Scientist: The target is an HTH marR-type domain-containing protein from Streptomyces.

Target sequence: MRSGVAPKLQLVAKESRAFFEEELGRSGVTFATWTVLATLKLEGPMIQRRLAQYLSIEGPTLTRHLETMERRGIVLRTRSGSDRRAVTVEVTPEGDAMYAQIESIALRSHERMLEGISDGEIEQLSRLLEKILANVTAE

Starting binder: MTEAERFLARALRVAIEAAEEIVRRSPGVSLERLIEHIADYFFWGQIERRARRERRPVSAREIAESYREFRAFMRRYIRRYRRRLARR

Backbone model:
Amino acid sequence: MRSGVAPKLQLVAKESRAFFEEELGRSGVTFATWTVLATLKLEGPMIQRRLAQYLSIEGPTLTRHLETMERRGIVLRTRSGSDRRAVTVEVTPEGDAMYAQIESIALRSHERMLEGISDGEIEQLSRLLEKILANVTAE
Amino acid sequence: MTEAERFLARALRVAIEAAEEIVRRSPGVSLERLIEHIADYFFWGQIERRARRERRPVSAREIAESYREFRAFMRRYIRRYRRRLARR
Repeated sequence: MRSGVAPKLQLVAKESRAFFEEELGRSGVTFATWTVLATLKLEGPMIQRRLAQYLSIEGPTLTRHLETMERRGIVLRTRSGSDRRAVTVEVTPEGDAMYAQIESIALRSHERMLEGISDGEIEQLSRLLEKILANVTAE
Repeated sequence: MTEAERFLARALRVAIEAAEEIVRRSPGVSLERLIEHIADYFFWGQIERRARRERRPVSAREIAESYREFRAFMRRYIRRYRRRLARR
């Protein structure tokens, strides 16, 4: 029992992420689309270079995602008149609607992951995970 | 208002906006549950980003204290939000 905890946590984390990515994929949405939109909703418009730093992803990778999102009309990229290398990214009204749709998928995915687990068991699990986190971050 | 409280207020405004859009399409879903779900995502994302920025894990004691404060703030914010809707 005790020896299986760490590998179970790693497996659950990996498979839960894959499950969510698959659910997004059925609606033509990538994980990157979700994280870009969430970041822009929270922080407001951003210079593309700073957005890549914020998300901890490579610039060319972010550029490819943004090109797709711009073609779909969910973000707008604008070059500065004074610095043509400075590209500002912002969410469009269609992007706001897409973000809400994505969060609906996220909630449904979360509820499916927790099927058959009572609210009391969820609370206990949360406490146990926090305790494990405390043990592994202690000095 | 502290910087942490300002972050949480921004996160809750975003969560409420998204949740209202979802509920318009699916009226049977709890608005409060949606807001909490979305806001929790922003809270844990903040913890992860802080750990990366400081290149060290955030202590579990700090996390537990911050999460309790976050949950209390969220409950107050949602209560105020409901009262504002009732007045319209």

Colleague: Every structure and binding effect we discuss is computed, not measured.

Scientist: The first trial changes the binder with Glu21→Lys, Ile22→Leu and Ile63→Leu. What happens?

Colleague: Predicted affinity holds about steady, so the starting design stays. In the binder's first helix, position 21 still touches the target's Ala100 despite the reversed charge, while Leu22 keeps the target's Ala100 and Ser104 but loses Glu103. In the third helix, Leu63 meets the target's Leu133 as isoleucine does. These positions seem to have some latitude.

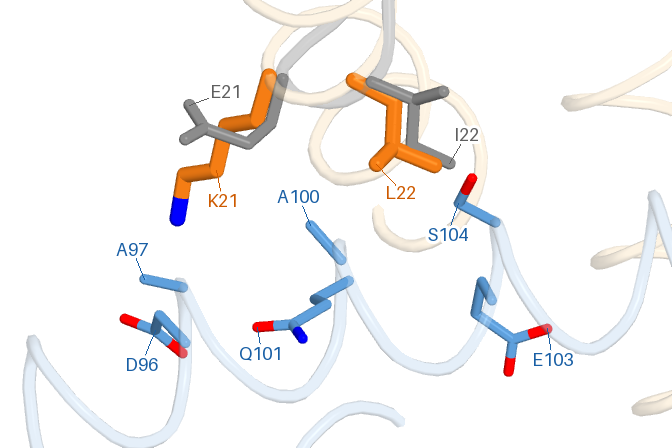
Ile22→Leu and Glu21→Lys near the target's Ala100, Glu103 and Ser104, with old side chains gray, new ones orange and target residues blue. Dashes in these pictures mark polar contacts in a single prediction; the text follows the consensus of the predictions, so the two can differ.

Scientist: What about Ala18→Leu, in the first helix?

Colleague: Predicted affinity falls sharply. The alanine rests against the target's Tyr99, and with leucine the model cannot place the binder reliably. The helix probably sits too close to the target here for a larger side chain.

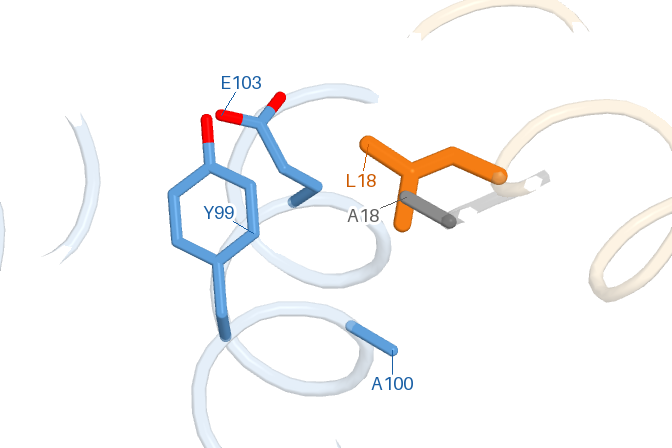
Ala18→Leu beside the target's Tyr99, Ala100 and Glu103.

Scientist: And Ala11→Phe, Ala18→Phe and Pro57→Tyr together?

Colleague: That design is far less likely to bind, by the model, and has no dependable pose. Ala11 only grazes the target's Leu42, and Pro57, in a loop, touches the target's Thr137. Crowding at position 18 would fit the leucine result, but any of these new rings could contribute.

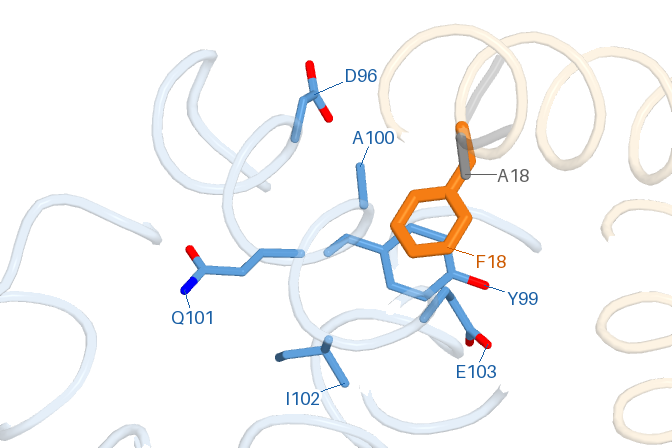
Ala18→Phe, laid onto the earlier design's pose, near the target's Tyr99, Ala100 and Glu103.

Scientist: What does Arg33→Glu do in the second helix?

Colleague: It is predicted to diminish binding. Arg33 forms a salt bridge with the target's Glu111, and the variant's placement is uncertain. Putting one negative charge opposite another plausibly turns attraction into repulsion.

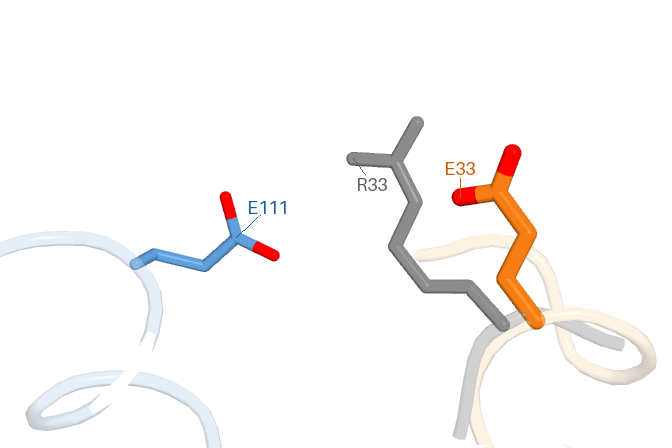
Arg33→Glu, laid onto the earlier design's pose, by the target's Glu111.

Scientist: How does His37→Phe fare, a turn along that helix?

Colleague: Predicted affinity rises greatly, making this the best design so far. Histidine lies against the target's Leu107 and His110. Phenylalanine keeps both and reaches Ala106 too, although the binder's Ile63 leaves the target's Leu133. A ring without polar nitrogens probably suits this largely nonpolar patch, since burying it gives up no hydrogen bonds to water.

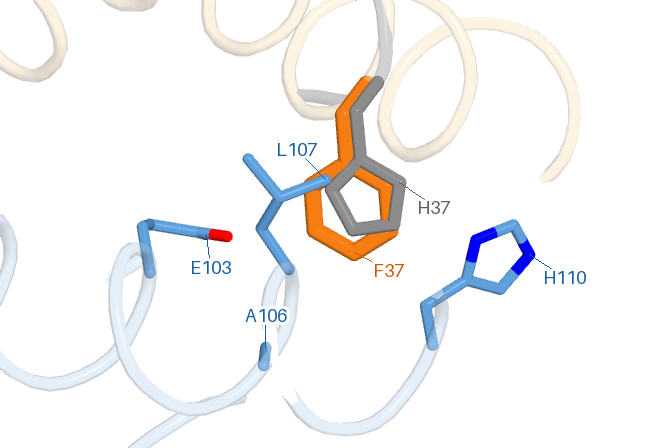
His37→Phe among the target's Ala106, Leu107 and His110.

Scientist: With Phe37 carried forward, what of Arg10→Phe, Leu34→Met, Tyr41→Met and Arg52→Lys?

Colleague: We should expect a much weaker binder, and it sits differently on the target. Arg10, in the first helix, has a salt bridge to the target's Glu43 and a hydrogen bond to its Leu42 backbone. Phenylalanine can make neither and ends up by Thr35, Thr39 and Tyr54. The binder's Met41 trades the target's Trp34 for Phe20, Met34 adds the target's His110 to Leu107, and Lys52 loses arginine's hydrogen bond to the target's Ser56. Those polar links may help hold the original orientation, though no change is tested alone.

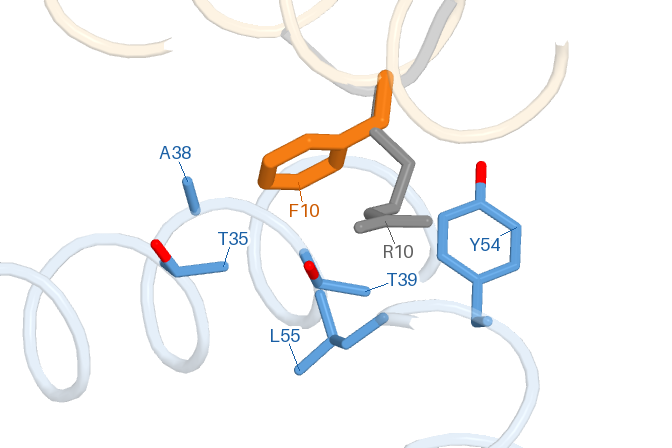
Arg10→Phe, with the old binder laid onto the new pose, near the target's Thr35, Thr39 and Tyr54.

Scientist: What about just Tyr41→Phe, in the second helix?

Colleague: Predicted affinity decreases. Either ring lies against the target's Trp34, and elsewhere the binder's Ile22 loses the target's Ala100. Only a hydroxyl is removed, so a polar tip may be useful here, but the contacts don't establish why.

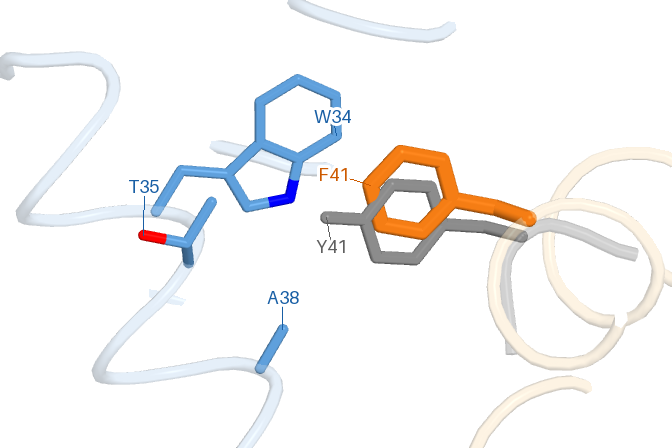
Tyr41→Phe next to the target's Trp34, Thr35 and Ala38.

Scientist: Suppose the changes are Arg10→Ala, Leu34→Val and Tyr41→Val.

Colleague: The model makes binding much less likely. The binder's Val34 and Val41 still reach the target's Leu107 and Trp34, respectively, but Ala10 loses arginine's salt bridge and hydrogen bond. The binder's Arg52 also lets go of the target's Ser56. Shortening these side chains together seems to loosen the interface beyond the changed positions.

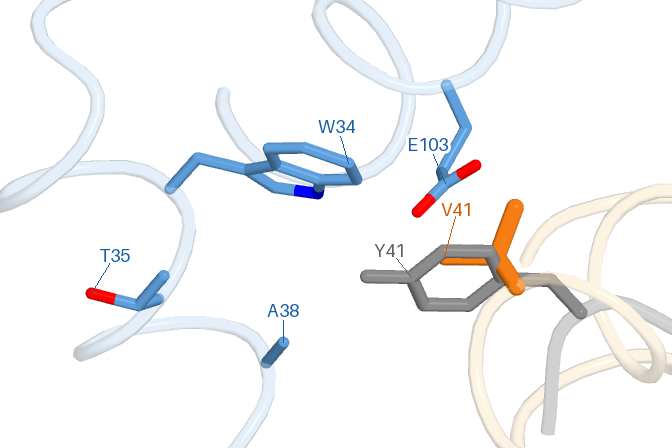
Tyr41→Val near the target's Trp34, Ala38 and Glu103.

Scientist: And Glu17→Ala, Leu34→Phe and Phe37→Ala?

Colleague: There is a large drop in predicted affinity, with no trustworthy pose. Glu17 only brushes the target's Lys41 at this stage. I suspect the loss of the Phe37 ring from the target's Ala106, Leu107 and His110, though extra bulk at the binder's position 34 could also interfere.

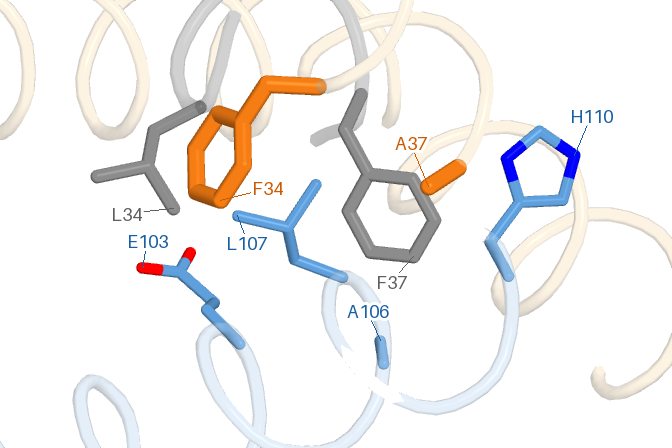
Phe37→Ala and Leu34→Phe by the target's Ala106, Leu107 and His110.

Scientist: What follows from Val14→Asp, in the first helix?

Colleague: It is predicted to diminish binding severely, and the model finds no settled placement. Valine nestles against the target's Lys41 and Tyr99. Aspartate might seem a partner for that lysine, but burying a charge is costly, and aspartate is also a poor helix former. The spot appears to need nonpolar contact.

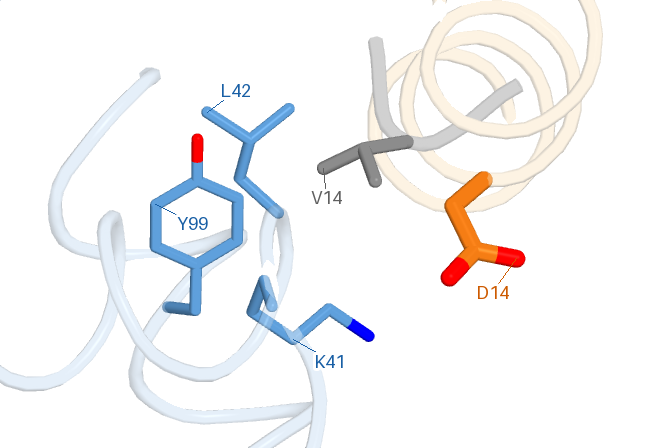
Val14→Asp, laid onto the earlier design's pose, near the target's Lys41, Leu42 and Tyr99.

Scientist: How about Phe7→Ile, Phe37→Trp and Arg49→Glu?

Colleague: This one is expected to be a far weaker binder, again without a reliable pose. Phe7 normally covers the target's Leu42, and Arg49 hydrogen-bonds to the target's Tyr54. Tryptophan may be too large for the patch at the target's Leu107, but the effects can't be separated.

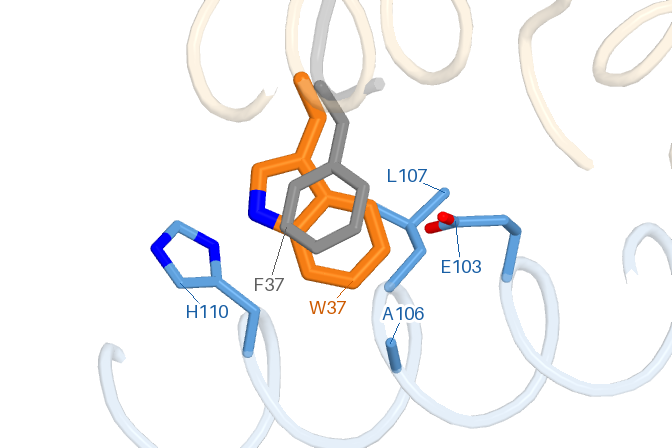
Phe37→Trp, laid onto the earlier design's pose, against the target's Ala106, Leu107 and His110.

Scientist: What comes of Tyr41→Arg, Phe42→Leu and Arg84→Glu?

Colleague: Predicted affinity increases, and this becomes the best design so far. The binder's Arg41 keeps the target's Trp34, adds Ala106 and forms a salt bridge with Glu103. Arginine can lay its long stem along nonpolar groups while its tip meets an acid, which may explain the gain. The binder's Leu42 gives up the target's Ala38 but still meets the target's own Leu42, which the binder's Arg10 and Val14 now lean on too. Position 84, in the third helix, has no lasting target contact either way.

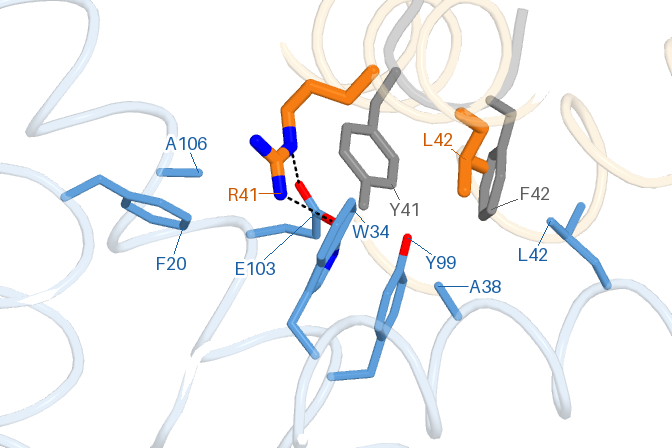
Tyr41→Arg and Phe42→Leu near the target's Trp34, Ala38, Leu42 and Glu103.

Scientist: Building on that, what do Leu12→Ala, Leu34→Ala, Arg49→Leu and Val58→Ile do?

Colleague: They are predicted to boost binding, so all are kept in the best design so far. Leu49, in the second helix, exchanges arginine's hydrogen bond to the target's Tyr54 for nonpolar contact with Thr35 and Leu55. The binder's Gln46 and Arg53 now hydrogen-bond to that tyrosine, Arg53 through the tyrosine's backbone. The target's loop-side surface may thus get both packing and polar partners. Ala34 hardly reaches the target's Leu107, so a large side chain seems dispensable there. Neither Ala12 nor Ile58 touches the target consistently.

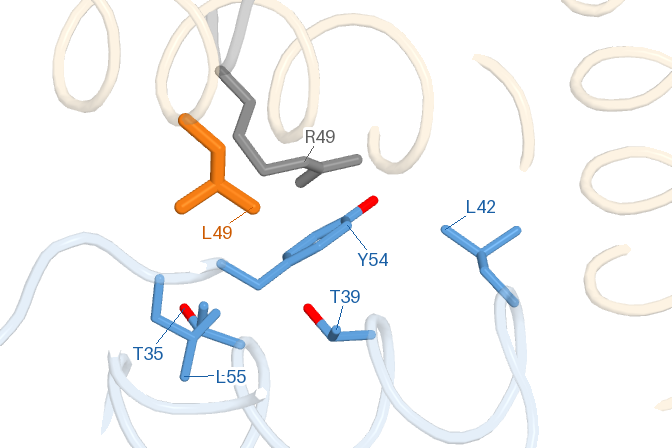
Arg49→Leu near the target's Thr35, Tyr54 and Leu55.

Scientist: What if Ala12→Leu, Phe37→His, Leu42→Phe and Leu49→Arg restore some starting residues?

Colleague: Predicted affinity falls. The binder's His37 touches the same target residues as phenylalanine, so any cost there probably comes from its polarity. Arg49 returns to the target's Tyr54, abandoning Thr35 and Leu55. Phe42 regains the target's Ala38, while the binder's Arg41 loses its packing with the target's Glu103 and Ala106. Position 12 still has no steady contact.

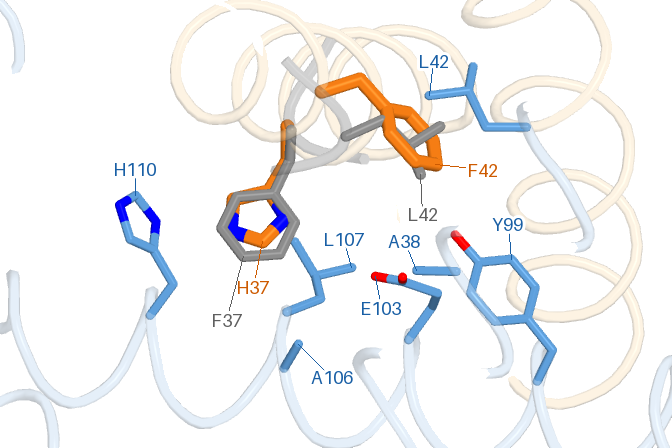
Phe37→His and Leu42→Phe with the target's Ala38, Leu42, Leu107 and His110.

Scientist: And Glu17→Asp, Arg41→Tyr and Leu49→Lys?

Colleague: By the model, that design is much less likely to bind. Tyr41 retains only the target's Trp34, losing Ala106 and the Glu103 salt bridge. Lys49 lies along the target's Tyr54 and Leu55 but misses Thr35, and the shorter Asp17 no longer brushes the target's Lys41. This supports a role for Arg41 without isolating it.

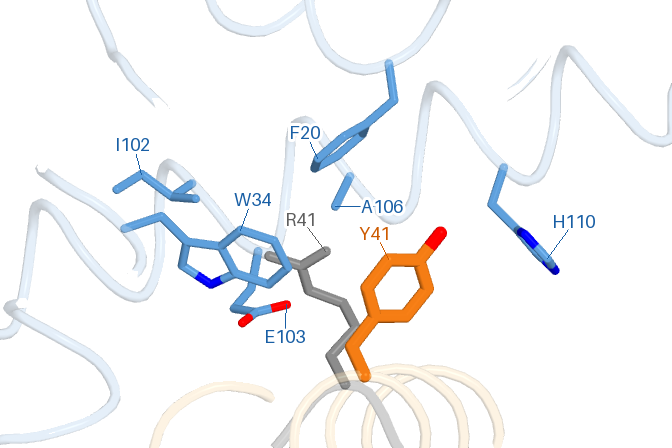
Arg41→Tyr near the target's Trp34, Glu103 and Ala106.

Scientist: Where do Phe7→Leu, Phe37→Leu and Leu42→Phe lead?

Colleague: To a steep decrease in predicted affinity. Leu7 still meets the target's Leu42, but Leu37 falls short of the target's Ala106, suggesting that being nonpolar isn't enough there. The binder's Phe42 adds the target's Ala38 and Tyr99, yet the binder's Ala18 loses the target's Ala100, and Arg41 stops packing against Glu103. Both losses also accompany the earlier return to Phe42, so that ring may prop the helices away from the target.

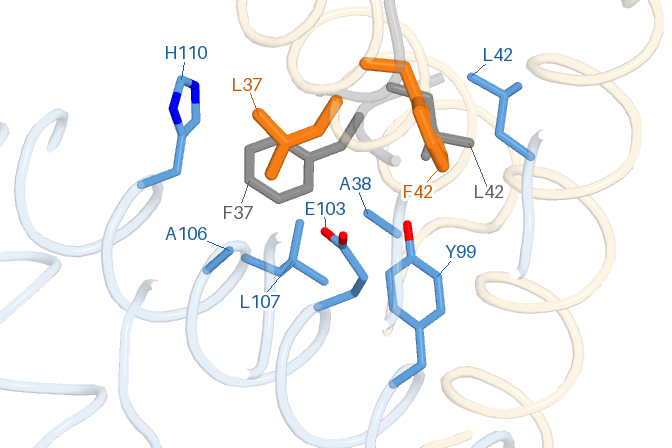
Phe37→Leu and Leu42→Phe near the target's Ala38, Tyr99, Ala106 and Leu107.

Scientist: What about Arg10→Met, Ala11→Arg and Leu49→Ile?

Colleague: Predicted affinity is essentially unchanged, and the best design so far stands. Met10 lies against the target's Leu42 without arginine's polar bonds, so those bonds appear dispensable in this setting. Arg11 only skims that leucine, and the binder's Phe7 loses it. Ile49 keeps the target's Leu55 and swaps Thr35 for Tyr54.

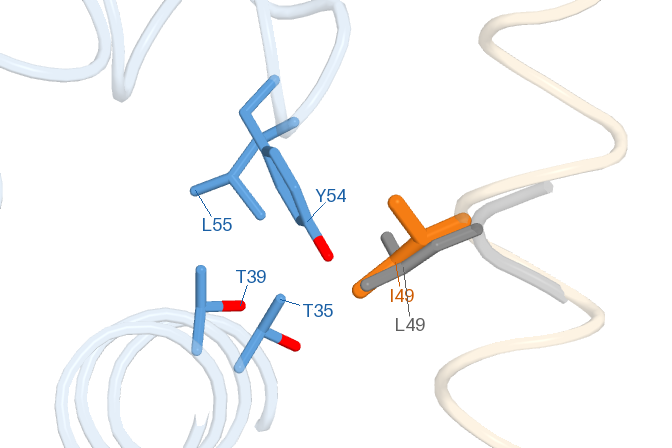
Leu49→Ile beside the target's Thr35, Tyr54 and Leu55.

Scientist: Which design comes out best overall?

Colleague: The one carrying Leu12→Ala, Leu34→Ala, His37→Phe, Tyr41→Arg, Phe42→Leu, Arg49→Leu, Val58→Ile and Arg84→Glu. It is expected to be a far stronger binder than the starting design, and its interface is modelled with confidence.

Its sequence: MTEAERFLARAARVAIEAAEEIVRRSPGVSLERAIEFIADRLFWGQIELRARRERRPISAREIAESYREFRAFMRRYIRRYRRELARR

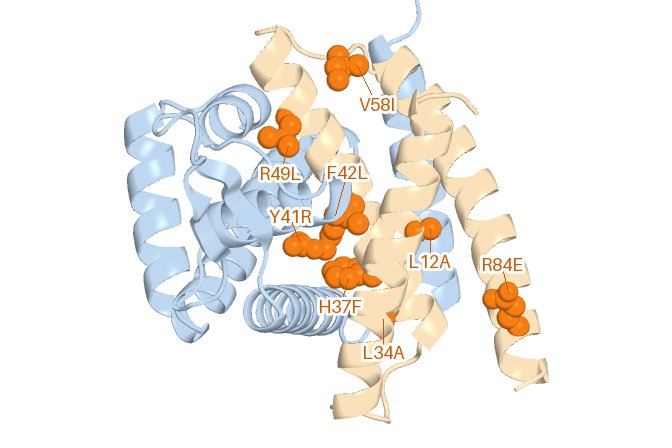
The whole final complex, with the target pale blue, the binder pale orange and side chains that differ from the start as orange spheres.

Scientist: So what does this target want from a binder?

Colleague: The predictions favor close packing by the binder's first two helices. The clearest single gain is phenylalanine at position 37, against the target's Ala106, Leu107 and His110. Beside the target's Tyr99, they favor a nonpolar valine at binder position 14 and a small alanine at 18.

From combined changes, and so less certainly, they favor Arg41 spanning the target's Trp34 and Glu103, leucine at binder position 42 against the target's Leu42, and leucine or isoleucine at 49 by the target's Leu55. The binder's Gln46 and Arg53 supply hydrogen bonds to the target's Tyr54, and a long side chain at position 10, arginine or methionine, helps cover the target's Leu42.

They argue against bulk at binder position 18, aspartate at 14, and an acid at 33 facing the target's Glu111. Every design that replaces Phe37, whether with something smaller, larger or more polar, is also predicted to bind more weakly.